# Antibody Fv mutants against Borreliella burgdorferi ribosomal protein bL17

Target, large ribosomal subunit protein bL17: MKTKLGFNRLSRKSSHRRALLKNMVISFFKHEKISSTKTKLFEVKRFAERLITRAKVDTVHNRRELSKFIHDKHILNKLFTKISPVFRQRSGGYTRMIKLGKRYGDAAEMAILELVEKPLKVE

Starting Fv: VH: QVQLVQSGAEVKKPGASVKVSCKAFGYTFTDHPMHWVRQAPGQGLEWVGWIKPDSGETNYAQKFQGRVTMTRDTSISTAYMELSRLRSDDTAVYYCARLDTGDSDPDNVEYWGQGTMVTVSS VL: DIQMTQSPSSVSASVGDRVTIACRASQSVGKLLNWYQQRPGKAPQLLIYAAIILDSGVPSRFSGSGSGTDFTLTINSLQPEDFATYYCQQISSSPLTFGGGTKLEIK

Here is the predicted structure of the unmutated complex.
Amino acid sequence: MKTKLGFNRLSRKSSHRRALLKNMVISFFKHEKISSTKTKLFEVKRFAERLITRAKVDTVHNRRELSKFIHDKHILNKLFTKISPVFRQRSGGYTRMIKLGKRYGDAAEMAILELVEKPLKVE
Amino acid sequence: QVQLVQSGAEVKKPGASVKVSCKAFGYTFTDHPMHWVRQAPGQGLEWVGWIKPDSGETNYAQKFQGRVTMTRDTSISTAYMELSRLRSDDTAVYYCARLDTGDSDPDNVEYWGQGTMVTVSS
Amino acid sequence: DIQMTQSPSSVSASVGDRVTIACRASQSVGKLLNWYQQRPGKAPQLLIYAAIILDSGVPSRFSGSGSGTDFTLTINSLQPEDFATYYCQQISSSPLTFGGGTKLEIK
């Protein structure tokens, strides 16, 4: 049985994979960019862009619904007040991937996922 | 919590060998390569090599080829680095580390052992 | 082997200053470049990975830039706790070489 350099895509439990995805999305909104394998970043990209779209309408209902995915109150507020507002004129394409190259060990194709626009400034 | 705990300081004569251990806690030992990095007093960091604990596969910096052997015991989650034919310029702190792979995945967090001082003196 | 060259080897600066540290690879490493901070007597700590991404808990006054062979670590508004030695490391291919280090001294 062969294992890759700390990566276990197909054998991860569904609940572990969902928790990983949530944490990566929170980290993405917090830092406005993250790096990983392209495979993981495609998943993060899809989820993050859906959350950006849903957060364009800032209501108590929408905040409550998105809090189920983003448990960090500070990051949730950043999504609604700083991130989503800069994308009001877009209907998608809020993120882009930047290739990093293949890493040592498993030669996995690495990339950065980042926001295409800078969030509003935090005081 | 992830922790890497290394064996204690060693004093050796030139020509001897040293074997440093690194016990891993708080994660699946076989899922992550273990790296060894050394630092001579007042000097920079020098990568020695890695071992993949699941297969035992190793990769050594050319400078250490023929003198270093990295092994592991998966039953006790422990990695080992043995350096032979010691010289005075092998005096250094030897770290084991689970190095970052350039991945923001929460499972790929970087951890370092506390370091093991190896002193080679006549 | 990919050689990593850092400059300067040391720098002395005041609190509030902007400090820039350079790292050059002998061949392209893409963006697979890490920056470490090492305080005296401590193990190194990851500061920046993928050339530009701050590790968790790292203050925003730190930033990284570059790709290919030329990389820069910048510290804006230097603080007293930033007194340390800084290392770059490439993780593109074995051996995973470090730069020679830059010692930052605060006046």
């Amino acid at each position: 049985m062969k294992t890759k350099l700390g990566f276990n895509r197909l054998s991860r439990k569904s609940s572990h994979r969902r928790a990983l995805l949530k944490n990566m999305v929170i980290s993405f909104f917090k830092h406005e960019k993250i790096s990983s394998t392209k495979t993981k970043l495609f998943e993060v990209k899809r989820f993050a862009e859906r959350l950006i779209t849903r957060a364009k309408v800032d209501t108590v209902h929408n905040r409550r619904e998105l809090s189920k995915f983003i448990h960090d109150k500070h990051i949730l507020n950043k999504l609604f007040t700083k991130i989503s507002p800069v994308f009001r004129q877009r209907s998608g394409g809020y993120t882009r991937m930047i290739k990093l190259g293949k890493r040592y060990g498993d030669a996995a194709e690495m990339a950065i996922l980042e926001l295409v626009e800078k969030p509003l400034k935090v005081e | 919590q992830v922790q890497l705990v290394q064996s204690g300081a060693e004093v050796k004569k030139p020509g001897a060998s040293v074997k440093v251990s690194c016990k891993a806690f708080g994660y699946t030992f076989t899922d992550h390569p273990m790296h060894w990095v050394r630092q001579a007093p007042g000097q920079g960091l020098e990568w020695v090599g890695w071992i993949k604990p699941d297969s035992g596969e190793t990769n050594y910096a050319q400078k250490f080829q023929g003198r270093v052997t990295m092994t592991r015991d998966t039953s006790i989650s422990t990695a080992y680095m043995e350096l032979s034919r010691l010289r005075s310029d092998d005096t250094a702190v030897y770290y084991c580390a689970r190095l970052d792979t350039g991945d923001s995945d929460p499972d790929n967090v970087e951890y370092w052992g506390q370091g093991t001082m190896v002193t080679v003196s006549s | 082997d990919i050689q990593m060259t850092q400059s300067p080897s040391s720098v002395s600066a005041s609190v509030g200053d902007r400090v820039t540290i350079a790292c050059r690879a002998s061949q392209s490493v893409g963006k697979l470049l890490n920056w470490y901070q090492q305080r005296p007597g401590k193990a190194p700590q990851l500061l920046i990975y993928a050339a530009i991404i701050l590790d968790s808990g790292v203050p925003s006054r730190f930033s990284g830039s570059g790709s290919g062979t030329d990389f820069t670590l910048t510290i804006n508004s230097l603080q007293p706790e930033d007194f340390a030695t800084y290392y770059c490391q490439q993780i593109s291919s074995s051996p995973l070489t470090f730069g020679g280090g830059t010692k930052l001294e605060i006046k």

The modelled site on bL17 comprised strand residues K33 to T37, L100 to R103, M110 and I112, helical residues including L20, N23 and K40, and loops around F7 and Y104. All structures and binding outcomes were predictions, with no measurement behind them. Numbering is sequential along each chain.

## CDR-H3 and the surrounding loops

The first mutant combined heavy-chain T101P/S104D with light-chain I52T. The starting Fv, the initial running best, had no reliable pose from which to read contacts. Set against it, the mutant was predicted to be an inferior binder. It too lacked a reliable pose, leaving the loss unexplained.

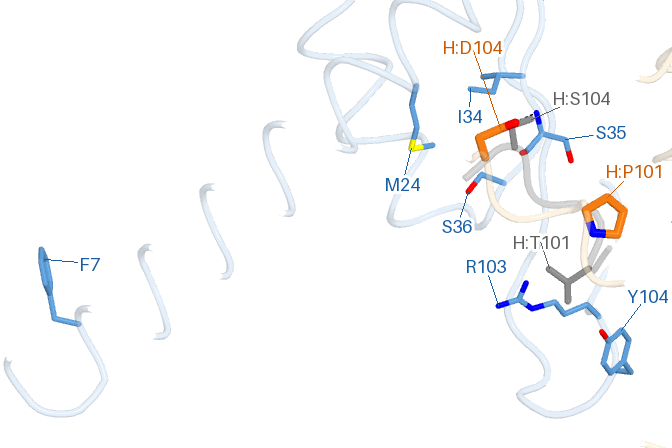
Heavy-chain S104D and T101P, with old side chains in gray, new ones in orange, and target residues including S35, R103 and Y104 in blue. Here and below, any dashes link polar atoms that lie close in one sampled model; some don't hold up in repeat predictions, and the text doesn't count them.

With heavy-chain H35V and light-chain K31D/Y49L in place, the Fv was predicted to slightly underperform the running best. Its placement remained uncertain, so no contact could account for the difference.

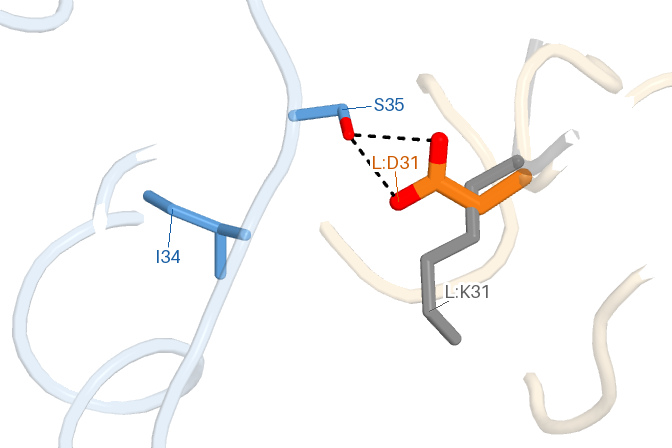
Light-chain K31D near target I34 and S35, with the old binder laid onto the new pose.

Taken together, heavy-chain H35Y/T101M and light-chain I53V appeared to disfavor modelled binding. Again no dependable pose emerged, and the starting Fv was retained.

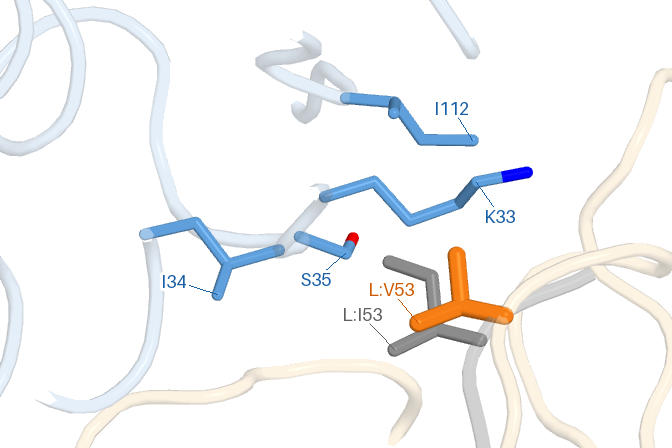
Light-chain I53V with target K33, I34, S35 and I112.

The heavy-chain P33I/G102L/D107N changes seemed to help predicted binding, and this mutant became the running best, now with a well-defined pose. Heavy-chain I33 rested against target G105. Heavy-chain L102 hydrogen-bonded through its backbone to target S35 and S36 and lay against M110, while heavy-chain N107 made no lasting contact. Added nonpolar surface may have helped seat the loops, but no change was tested alone.

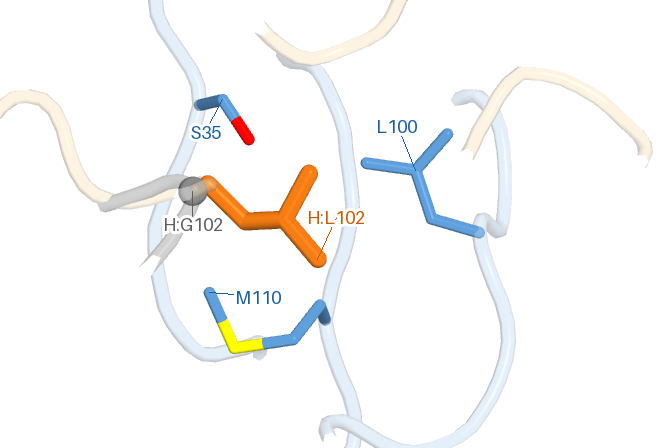
Heavy-chain G102L with target S35, L100 and M110.

## Contacts with target Y104, the strands and the helices

Heavy-chain T101L/P106Y replaced a threonine that grazed target R103 and Y104 and a proline that rested on target L20. Binding was expected to be weaker than the running best's. The pose became uncertain, possibly because CDR-H3 had lost the proline's rigidity or could not accommodate the larger side chains.

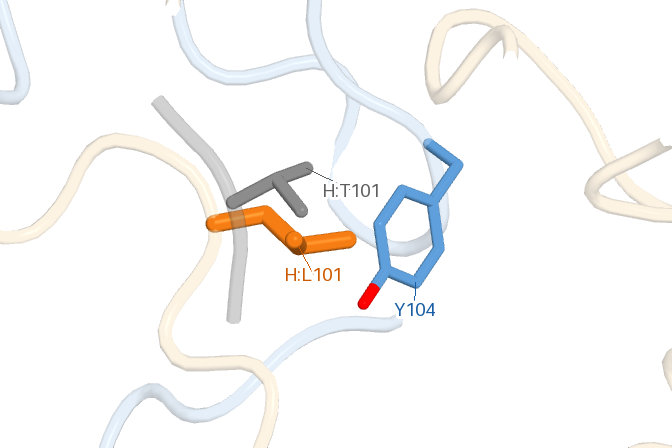
Heavy-chain T101L with target Y104.

Heavy-chain H35I was paired with light-chain I53K. The histidine had contacted and hydrogen-bonded to target Y104, and the isoleucine had lain against target K33 and I34. With both swapped in, the Fv ended up a far weaker predicted binder, without a reliable pose. Isoleucine could not reproduce the histidine's hydrogen bond, and the new lysine may have been repelled by target K33.

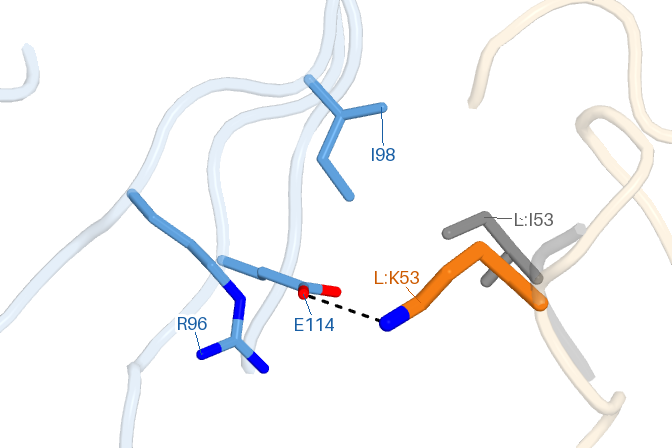
Light-chain I53K near target R96, I98 and E114, with the old binder laid onto the new pose.

The next mutant carried heavy-chain T101W/S104L and light-chain I52W. Heavy-chain T101 had only brushed the target, heavy-chain S104 had touched target I34 and hydrogen-bonded to S35, and light-chain I52 had contacted target K33 and I112. Against the running best, computed binding was slightly inferior. The pose shifted: heavy-chain W101 grazed target S35, heavy-chain L104 met target L20, M24 and K40, and light-chain W52 met target I98, L100 and I112. This new packing may have partly offset lost hydrogen bonds to target S35 and G105.

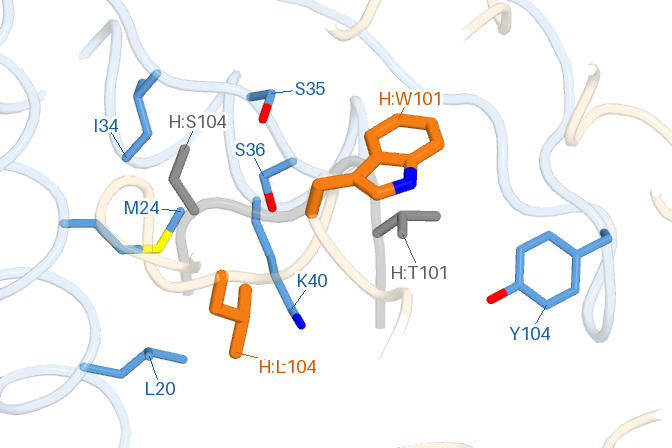
Heavy-chain S104L and T101W with target residues including L20, M24, S35 and K40.

Heavy-chain K52S/D103S came with light-chain A50L. The lysine had hydrogen-bonded to the backbone of target G105. The aspartate had hydrogen-bonded to target S36 and formed salt bridges with K40 and R103, and the alanine had sat against target I112. With these changes in place, the Fv was predicted to fall far short of the running best. No reliable pose remained, plausibly because serine could not replace the charge pairing, although crowding by leucine may also have mattered.

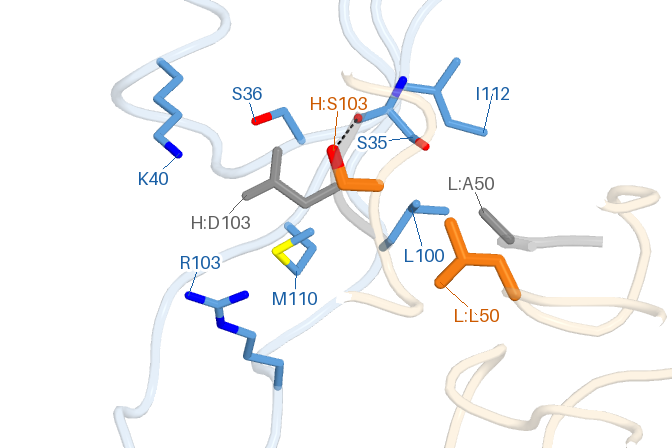
Heavy-chain D103S and light-chain A50L with target residues including S36, K40, R103 and I112.

Heavy-chain H35F/D105V replaced the histidine bonded to target Y104 and an aspartate that touched target L20 and formed a salt bridge with K40. As a pair, the changes strongly disfavored modelled binding. The pose was again undefined. Both new side chains were nonpolar, so either missing polar interaction could have been responsible.

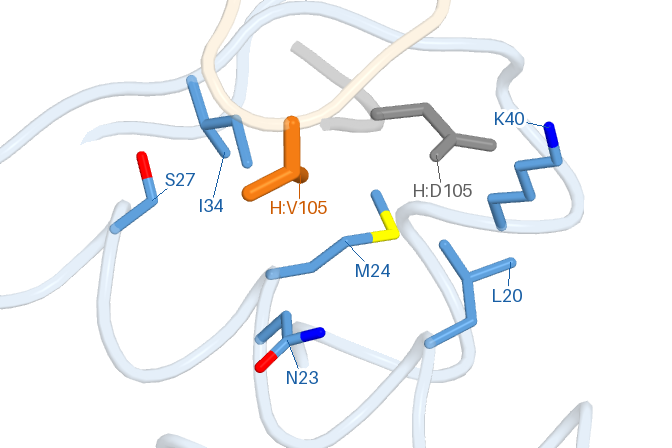
Heavy-chain D105V with target residues including L20, M24 and K40.

## The light-chain face and its heavy-chain neighbors

Heavy-chain L102G and light-chain K31G removed side chains that lay against target M110 and L100, respectively. The changes seemed to help predicted binding greatly, and this mutant became the running best. Light-chain G31 formed a backbone-to-backbone hydrogen bond with target L100. The restored heavy-chain G102 kept the backbone bond to target S35, and heavy-chain T101 gained hydrogen bonds to target R103. Small, flexible glycines probably let the loops fit the strands more closely, although their separate effects were not resolved.

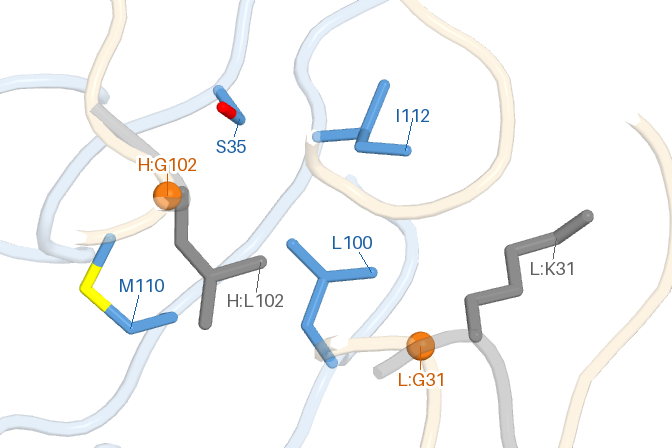
Heavy-chain L102G and light-chain K31G with target S35, L100, M110 and I112.

Heavy-chain H35A with light-chain Y49L replaced the histidine at target Y104 and a framework tyrosine that only skimmed target S35. Binding was expected to be weaker than the running best's. Heavy-chain A35 made no persistent contact, and heavy-chain W50 also lost its contact with target Y104. Heavy-chain T101 gained packing against that tyrosine but lost its backbone bond to target R103. This suggested that the histidine helped to position the tyrosine.

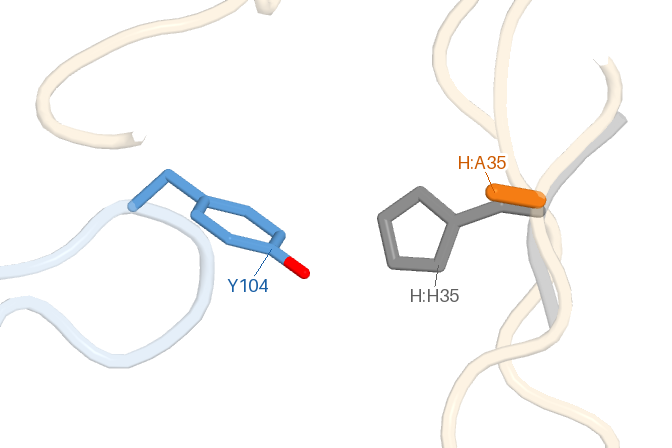
Heavy-chain H35A with target Y104.

Light-chain I52Y/S93L/L96I altered an isoleucine on target I112, a serine that grazed target Y104 and a leucine packed against that same tyrosine. Swapping these in gave a far weaker predicted binder. Light-chain Y52 contacted target K33 and I112 and hydrogen-bonded to E114, while the other two positions kept similar contacts. Heavy-chain D105 lost touch with target L20, but the contacts did not explain so large a drop.

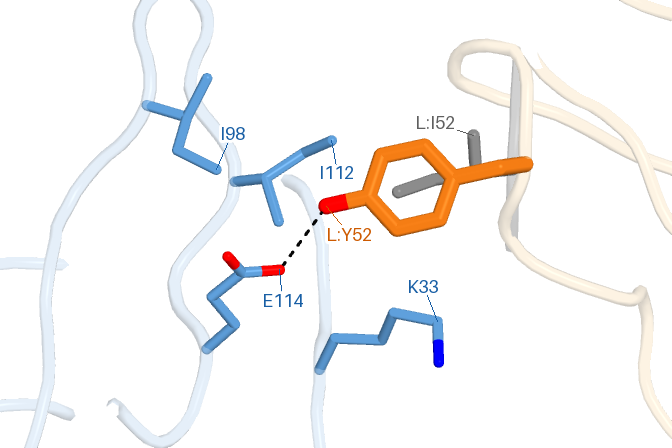
Light-chain I52Y with target K33, I98, I112 and E114.

Heavy-chain D100H/N107D was combined with light-chain I52T. Beforehand, heavy-chain D100 had brushed target Y104, heavy-chain N107 had no stable partner, and light-chain I52 had rested on target I112. Set against the running best, the mutant showed superior predicted binding and took its place. Light-chain T52 hydrogen-bonded to target K33, whereas neither new heavy-chain residue held a contact. Heavy-chain T101 gained packing against target F7, and heavy-chain D103 lost its salt bridge to target R103. The new hydrogen bond or an indirect adjustment of CDR-H3 may have helped, but light-chain I52T had also appeared in the weaker first mutant.

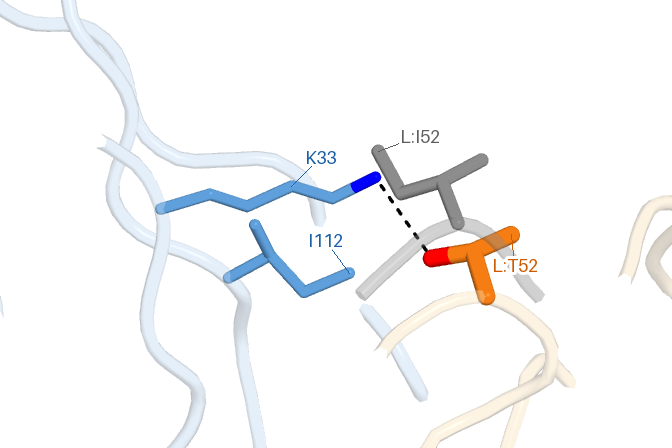
Light-chain I52T with target K33 and I112.

Heavy-chain T101E/D103A and light-chain G31F replaced the threonine bonded to target R103, the aspartate paired with target S36 and K40, and the glycine bonded to target L100. With these in place, the Fv was predicted to greatly underperform the running best. It had no dependable pose. Loss of the salt bridge and added bulk beside the strand were plausible causes, though neither could be separated from the effect of the glutamate.

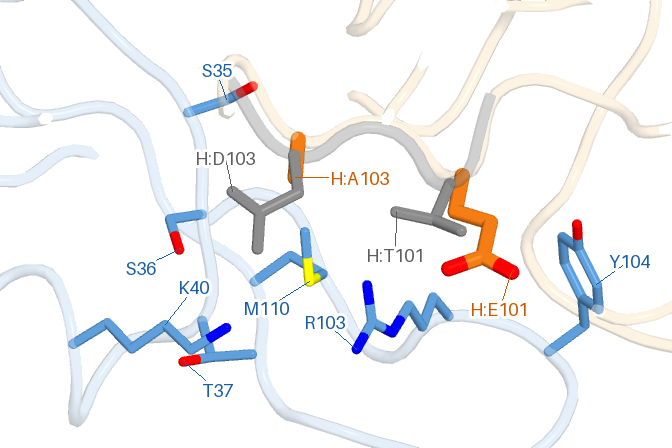
Heavy-chain D103A and T101E with target residues including S36, K40 and R103.

## The whole interface

The overall best design was: VH: QVQLVQSGAEVKKPGASVKVSCKAFGYTFTDHIMHWVRQAPGQGLEWVGWIKPDSGETNYAQKFQGRVTMTRDTSISTAYMELSRLRSDDTAVYYCARLHTGDSDPDNVEYWGQGTMVTVSS VL: DIQMTQSPSSVSASVGDRVTIACRASQSVGGLLNWYQQRPGKAPQLLIYAATILDSGVPSRFSGSGSGTDFTLTINSLQPEDFATYYCQQISSSPLTFGGGTKLEIK

It retained heavy-chain P33I/D100H and light-chain K31G/I52T, had a confidently modelled interface, and was predicted to bind far better than the starting Fv.

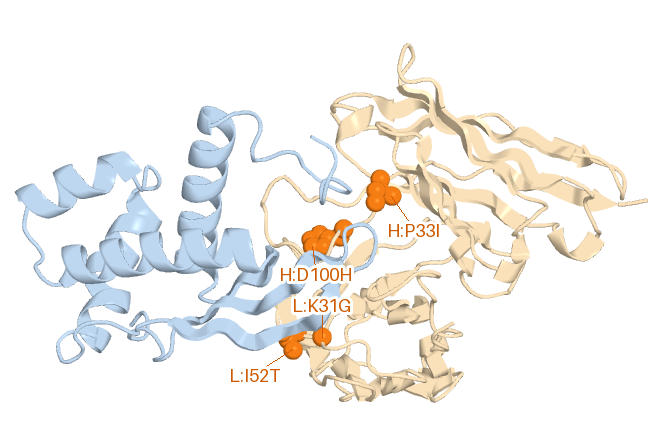
The final complex, with the target in pale blue, the binder in pale orange and side chains that differ from the start as orange spheres.

The predictions favored a CDR-H3 with small, polar residues along the target's S35 strand: heavy-chain G102 and S104 bonding to target S35, T101 bonding to target R103, and acidic D103 pairing with target K40. Heavy-chain D105 and P106 covered target L20 and N23, while nonpolar heavy-chain I33 met target G6 and F7. Around target Y104, they favored a hydrogen-bonding heavy-chain H35, packing from heavy-chain W50 and light-chain I91 and L96, and backbone bonds from light-chain I91 and S92.

Across the target strands, the favored light chain offered glycine at 31, nonpolar L32 and I53, and a small polar T52. Mutants that replaced heavy-chain H35 or T101, removed the charge at heavy-chain 103 or 105, or put aromatics at light-chain 31 or 52 or lysine at light-chain 53 were all predicted to bind less well. Because every mutant carried several changes, these preferences remained inferences from combinations.